Mutations in a minibinder designed against a DUF86 domain-containing protein

The target was a DUF86 domain-containing protein from Hydrogenedentes bacterium.

Target sequence: MPHPDPGACLLDIRQAATAIASFIEGMDESAFRNDKKTQAAVQYQIMIIGEAAKCLPLTFCEENAHIPWNAIARMRDRLIHGYATVDLGIVWTTAAEGIPALLRFIDACRKSE

Starting minibinder: MKSKEERKRESRAEIESQFNIVKAIKANGGVITKDMKAITIFFYALLGNDEELAEEVREELEKLP

Co-folded model of the target and the binder:
């Protein structure tokens, strides 16, 4: 069920995104492709982000419609059912570029609130 | 069950819809950042498992200031 205060959900997303950044710190794509533990940890945190996004209030999502909350919310189902077949290059780029961008949005959003 | 190609077509349609939302925000005086587009591209590419989509949208990002 949506949480009436977005702050708790955003904190959960922020913590998971921060963990991903920490896990891949100092890596390049080649290192990531050879590190099955980090691969699993990153994908798990992306699923956590997806679950946390489901709890965001509808009004918050509507006010921030430029973020694809629907896609983010579906990540758990996508990764649980197909993580063995997911392209590691796409996972890497999501972790290295998409997740930092999401984290910057969340940090900017909290400062403006 | 949806095929790989059907999933890709649906992801492409969804990302185009999201870009139209972003364009409407800009037309109404909002600011569109490179980060907003990156989030869109990578989450939809991951959802659709679509390397070709990710490359196409990266090219579109390079066209923005």
């Amino acid at each position: 069920m949506p949480h009436p205060d977005p702050g708790a959900c955003l904190l959960d997303i922020r913590q998971a995104a921060t963990a991903i950044a920490s896990f891949i710190e100092g890596m390049d794509e080649s290192a990531f492709r050879n590190d099955k533990k980090t691969q699993a940890a990153v994908q798990y945190q992306i699923m956590i982000i997806g679950e946390a996004a489901k709890c965001l209030p509808l009004t918050f999502c509507e006010e921030n419609a430029h973020i694809p909350w629907n896609a983010i919310a579906r990540m758990r189902d996508r990764l649980i059912h197909g993580y063995a077949t997911v392209d590691l290059g796409i996972v890497w780029t999501t972790a290295a570029e998409g997740i930092p961008a999401l984290l910057r949005f969340i940090d900017a959003c909290r400062k403006s609130e | 069950m949806k095929s790989k190609e059907e999933r890709k077509r649906e992801s492409r349609a969804e990302i185009e819809s999201q870009f139209n939302i972003v364009k409407a925000i800009k037309a109404n005086g909002g600011v569109i950042t490179k980060d907003m587009k990156a989030i869109t591209i990578f989450f939809y590419a991951l959802l659709g498992n679509d390397e070709e989509l990710a490359e196409e949208v990266r090219e579109e990002l390079e066209k923005l200031p």

All structures and effects described here were predicted by computation and assessed at the interface, not measured.

The first mutant had asparagine in place of the binder's Asp35 and methionine in place of Ala45. Predicted binding was reduced, and the starting design remained the template. Asp35 had formed a salt bridge with target Arg104, which a neutral amide cannot do, while Ala45 had only grazed target Ile90. Lost charge or added bulk may have been responsible, but the mutant could not be placed reliably on the target.

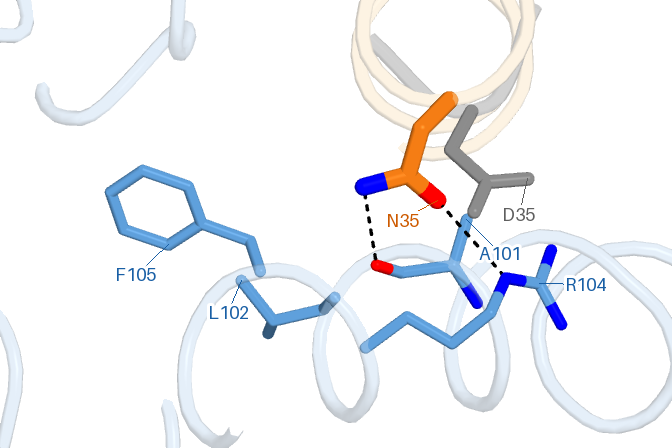
Asparagine in place of Asp35 near target Ala101 and Arg104, with the old side chain gray, the new one orange and target residues blue. Each close-up shows one of several predicted models, with close polar atoms joined by dashes; the text follows the consensus of the predictions, so the two can differ.

Serine in place of Ile39, with arginine in place of Glu51, also reduced predicted binding. Ile39 had rested against target Ile67, Pro68, Ala101 and Leu102, a nonpolar patch that a small, polar serine would probably cover poorly. Arginine might have relieved the repulsion between Glu51 and target Asp87, but the modelled complex was too uncertain to tell.

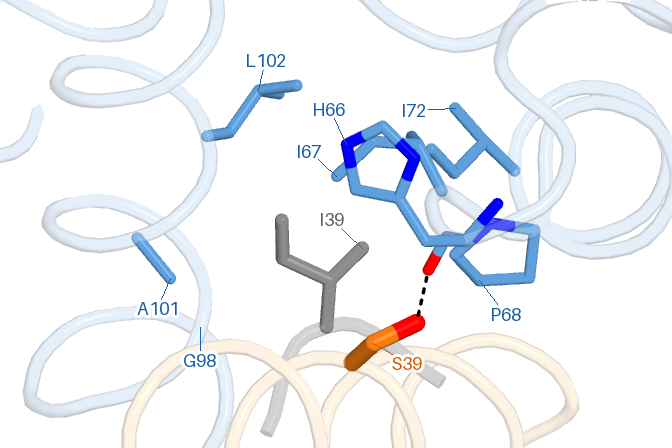
Serine in place of Ile39, with target Ile67, Pro68, Ala101 and Leu102.

With glutamate in place of Lys4 and isoleucine in place of Thr40, predicted binding improved. Lys4 had made no stable contact, whereas Glu4 formed a salt bridge with target Arg78. Ile40 packed against target Pro68, which threonine had only brushed. Elsewhere, binder Arg7 paired with target Asp77 and lay against Arg78, binder Leu47 lost its packing on Arg78, and binder Lys2 approached the like charge of target Arg74. Both charge pairing and nonpolar contact could have contributed, and this mutant became the template.

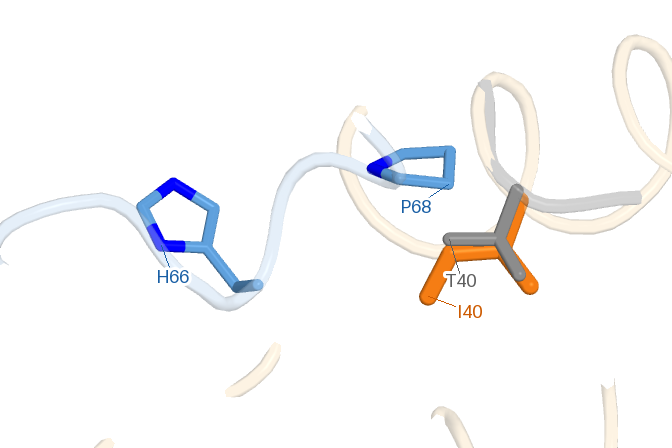
Isoleucine in place of Thr40, with target His66 and Pro68.

The next mutant carried histidine in place of Met36 and phenylalanine in place of Tyr44. It improved predicted binding, and both mutations were kept. His36 lay against target His66 and Phe44 against target Pro68 and Ala71, just as their predecessors had. Dropping the tyrosine hydroxyl may have suited that nonpolar surface, although the unchanged contacts offered no clear explanation.

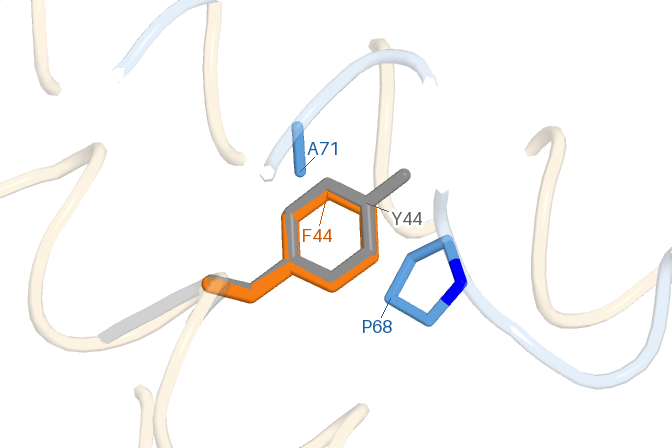
Phenylalanine in place of Tyr44, with target Pro68 and Ala71.

Phenylalanine in place of Ile39 and tryptophan in place of Asn49 greatly reduced predicted binding. No dependable arrangement of the complex emerged. In the template, Asn49 reached from a loop to hydrogen-bond with the backbone of target Thr85 and Asp87, a geometry that tryptophan was unlikely to reproduce. The ring at position 39 may also have been too bulky for the patch between target Pro68 and Leu102.

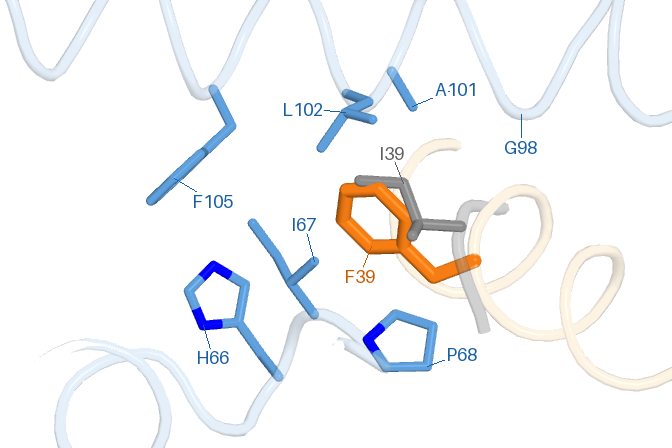
Phenylalanine in place of Ile39, with target Ile67, Pro68, Ala101 and Leu102.

A triple mutant had tyrosine in place of Ile32, leucine in place of Phe43 and tyrosine in place of Phe44. Predicted binding fell sharply, and the binder's position became uncertain. Phe43, on the second helix, had sat among target Ile72, Met75, Ile99 and Leu102, and leucine may have underfilled this hydrophobic pocket. Ile32 had been peripheral, and Tyr44 had been accommodated in earlier templates, making position 43 a plausible but unproven cause.

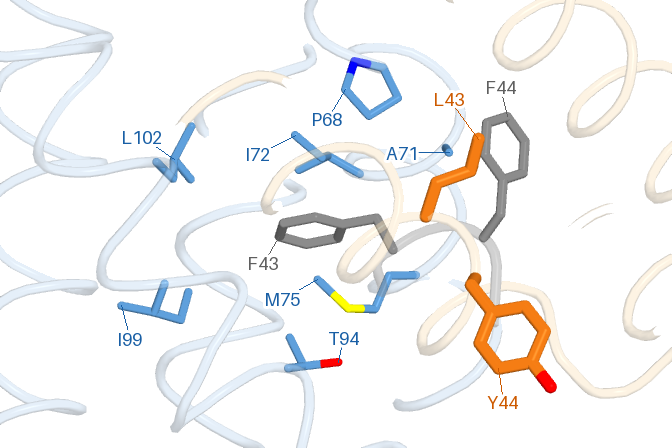
Leucine in place of Phe43 and tyrosine in place of Phe44, with target Pro68, Ala71, Ile72, Met75, Ile99 and Leu102.

When tryptophan was put in place of Phe43 and serine in place of Glu56, predicted binding was reduced. Trp43 kept target Ile72, Ile99 and Leu102 and reached Thr94 and Gly98, but lost Met75. Binder Leu46 and Leu47 gained packing on target Val91 and Arg78, respectively. Neither residue at position 56 contacted the target steadily, which suggested that the larger ring fitted the pocket less well despite its wider reach.

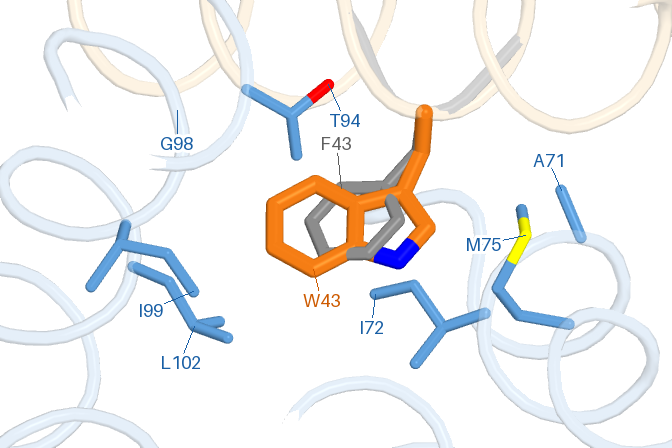
Tryptophan in place of Phe43, with target Ile72, Met75, Thr94, Gly98, Ile99 and Leu102.

Valine in place of Glu4, combined with leucine in place of Phe43, reduced predicted binding substantially and left no trustworthy model of the complex. Valine could supply neither the salt bridge to target Arg78 nor the hydrogen bond to target Thr85 that Glu4 made in the template. Leucine again removed the aromatic ring from the pocket, and the two effects could not be separated.

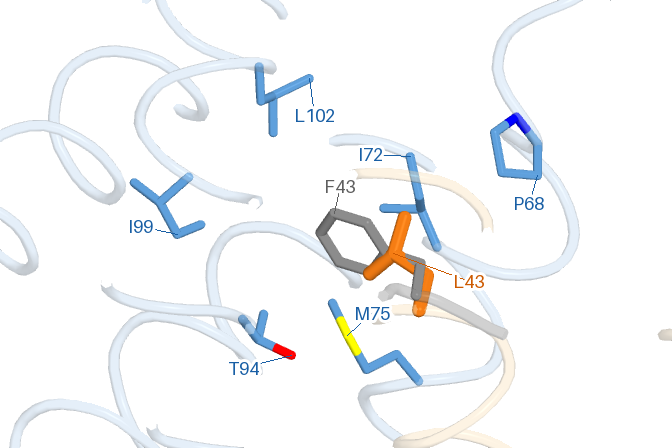
Leucine in place of Phe43, with target Ile72, Met75, Ile99 and Leu102.

Another mutant combined aspartate in place of Gln18, arginine in place of Ile39 and valine in place of Glu51. Predicted binding was much reduced, with the docking unresolved. Gln18, on the first helix, had hydrogen-bonded to the backbone of target Ala65 and lain against Pro68, whereas aspartate is shorter and lacks an amide donor. Arg39 would have brought a charge onto a nonpolar patch, probably at a cost. Glu51 had only skimmed target Ile90 in this template.

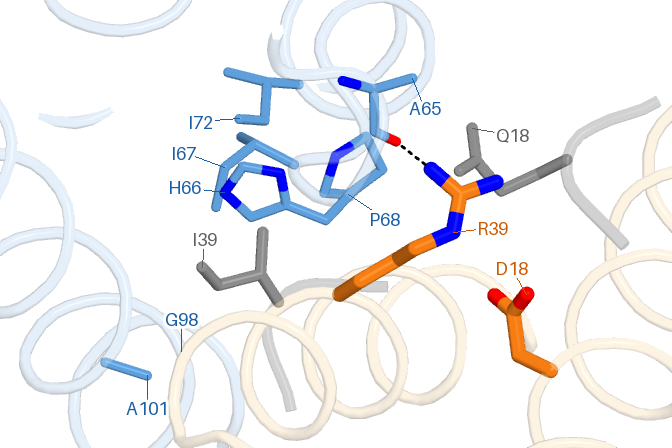
Arginine in place of Ile39 and aspartate in place of Gln18, with target Ala65, Ile67, Pro68 and Ala101.

Serine in place of Glu4, tyrosine in place of Phe43 and glutamine in place of Leu47 together produced a large reduction in predicted binding. The complex could not be modelled with confidence. Leu47 had covered target Ala71, Arg74 and Met75, so the mutations at 43 and 47 both added polar groups to hydrophobic contacts, where shedding water is costly. Ser4 also lacked the charge to pair with target Arg78.

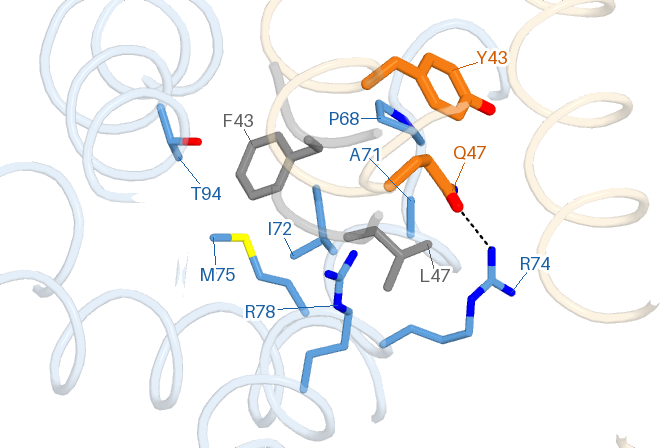
Tyrosine in place of Phe43 and glutamine in place of Leu47, with target Ala71, Ile72, Arg74, Met75 and Arg78.

With leucine in place of Phe42 and phenylalanine in place of Leu47, predicted binding dropped steeply and no reliable orientation was found. Phe42 had lain along a target helix at Thr93, Thr94, Glu97 and Gly98, with a backbone hydrogen bond involving Thr94. Leucine may have covered this stretch less fully, while a ring at 47 may have crowded target Ala71 and Met75. Preserving hydrophobic character was apparently not enough.

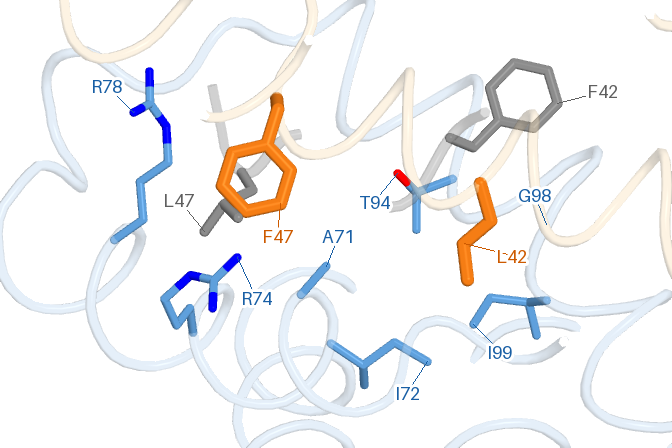
Leucine in place of Phe42 and phenylalanine in place of Leu47, with target Ala71, Arg74, Thr94 and Gly98.

Histidine in place of Met1, threonine in place of Gln18 and phenylalanine in place of Asp50 greatly reduced predicted binding. The binder again had no well-defined placement. Met1 and Asp50 had made only glancing contact with target His81 and Ile90, respectively. Threonine, like aspartate, may have been too short to reach the backbone of target Ala65, although replacing Asp50 could also have disturbed the binder's loop.

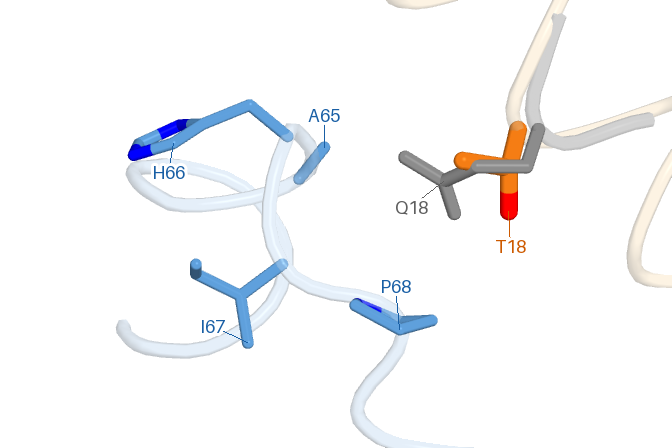
Threonine in place of Gln18, with target Ala65, His66 and Pro68.

Leucine in place of Val22, leucine in place of Ile40 and glycine in place of Ala45 improved predicted binding, and all three entered the template. Leu22 just reached target His66, where valine had no stable contact in the preceding template. Leu40 stayed against target Pro68, and Gly45 still only grazed target Ile90. Binder Ile25 and Glu51 gained packing on target Ala65 and Ile90, respectively. The binder may have settled more closely, but no single mutation could be credited.

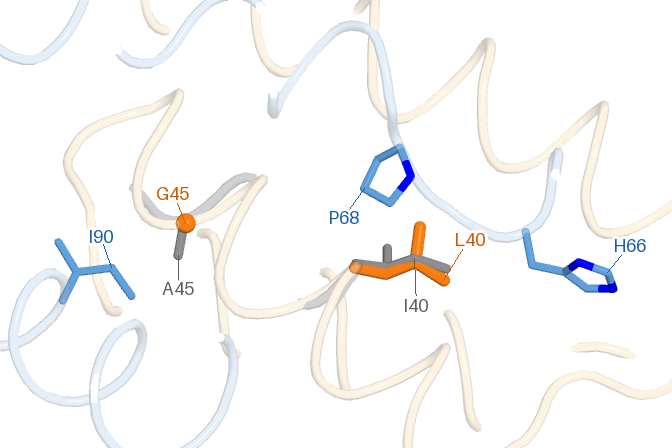
Leucine in place of Ile40 and glycine in place of Ala45, with target His66, Pro68 and Ile90.

For tyrosine in place of Phe42 and tryptophan in place of Phe43, predicted binding was greatly reduced. Tyr42 retained the contacts of phenylalanine, while Trp43 kept the pocket residues, this time including target Met75, and added Thr94 and Gly98. No lost contact accounted for the decline, although two enlarged neighbouring rings may have strained the fit.

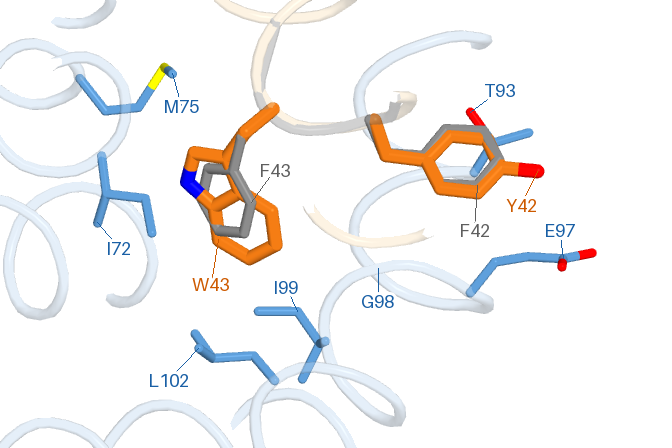
Tryptophan in place of Phe43 and tyrosine in place of Phe42, with target Ile72, Met75, Thr93, Glu97 and Leu102.

Tyrosine in place of Phe42, paired with arginine in place of Glu51, reduced predicted binding. Tyr42 again kept the same partners. Glu51, on the third helix, had lain near the like charges of target Glu29 and Asp87, but had packed on Gly89 and Ile90 and hydrogen-bonded to the Ile90 backbone. Arg51 formed a salt bridge with Asp87, yet lost that hydrogen bond and the Gly89 contact and approached the positive charge of target Arg33. Any benefit from the bridge seemed to be outweighed.

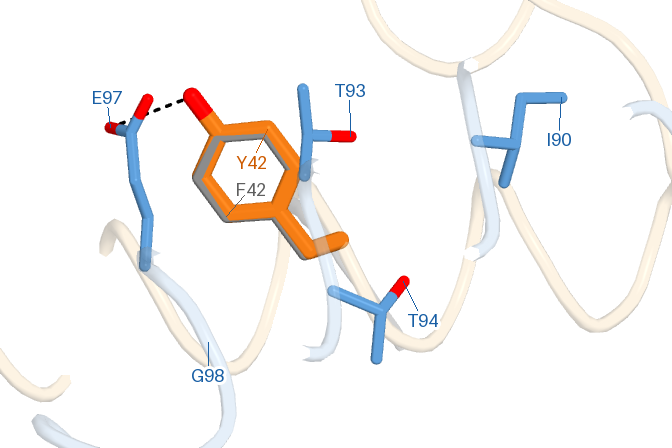
Tyrosine in place of Phe42, with target Thr93, Thr94, Glu97 and Gly98.

Tyrosine in place of Phe42 with arginine in place of Glu59 led to a large reduction in predicted binding. Position 59 had no steady target contact before or after, and the contacts at 42 were unchanged, so they did not explain the result. Because every Tyr42 mutant did worse, the hydroxyl was probably unfavorable here, though it was never tested alone.

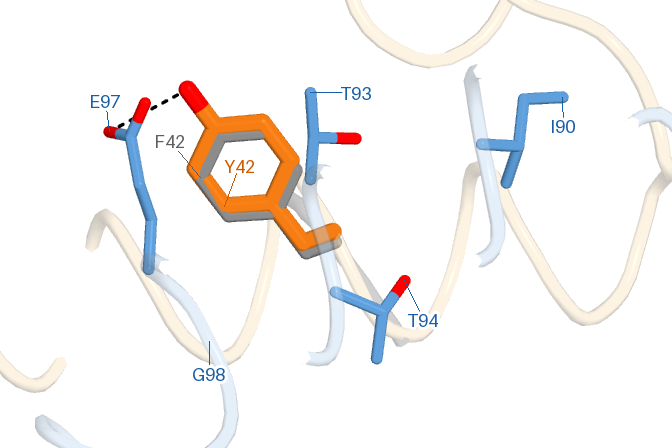
Tyrosine in place of Phe42, with target Ile90, Thr93, Thr94, Glu97 and Gly98.

The best design therefore carried Glu4, Leu22, His36, Leu40, Phe44 and Gly45. Its predicted binding was greatly improved over the start, and its interface was modelled with confidence.

Final minibinder: MKSEEERKRESRAEIESQFNILKAIKANGGVITKDHKAILIFFFGLLGNDEELAEEVREELEKLP

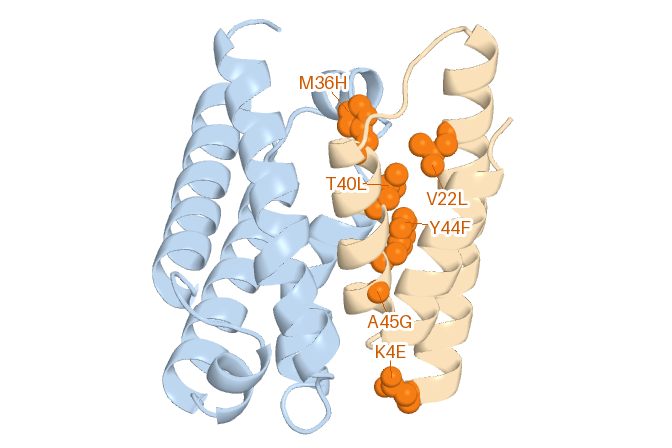
The final complex, with the target pale blue, the binder pale orange and side chains that differ from the start as orange spheres.

Overall, the predictions favored a closely fitted hydrophobic face on the binder's second helix. This comprised Ile39 on the patch around target Pro68 and Leu102, Phe42 along target Thr93 to Gly98, and Phe43 in the pocket of target Ile72, Met75, Ile99 and Leu102. Binder Leu40 and Phe44 covered target Pro68, while Leu46 and Leu47 met target Met75.

Around this core, the favored designs kept the binder amides Gln18 and Asn49 for hydrogen bonds to the target backbone, and the acids Glu14 and Asp35 opposite target Arg74 and Arg104. Glu4 was retained too, although its bridge to target Arg78 did not persist in the final model. The predictions argued against smaller, larger or more polar side chains at binder positions 39, 42, 43 and 47, and against shortening Gln18. Since every mutant combined mutations, these preferences remain inferences.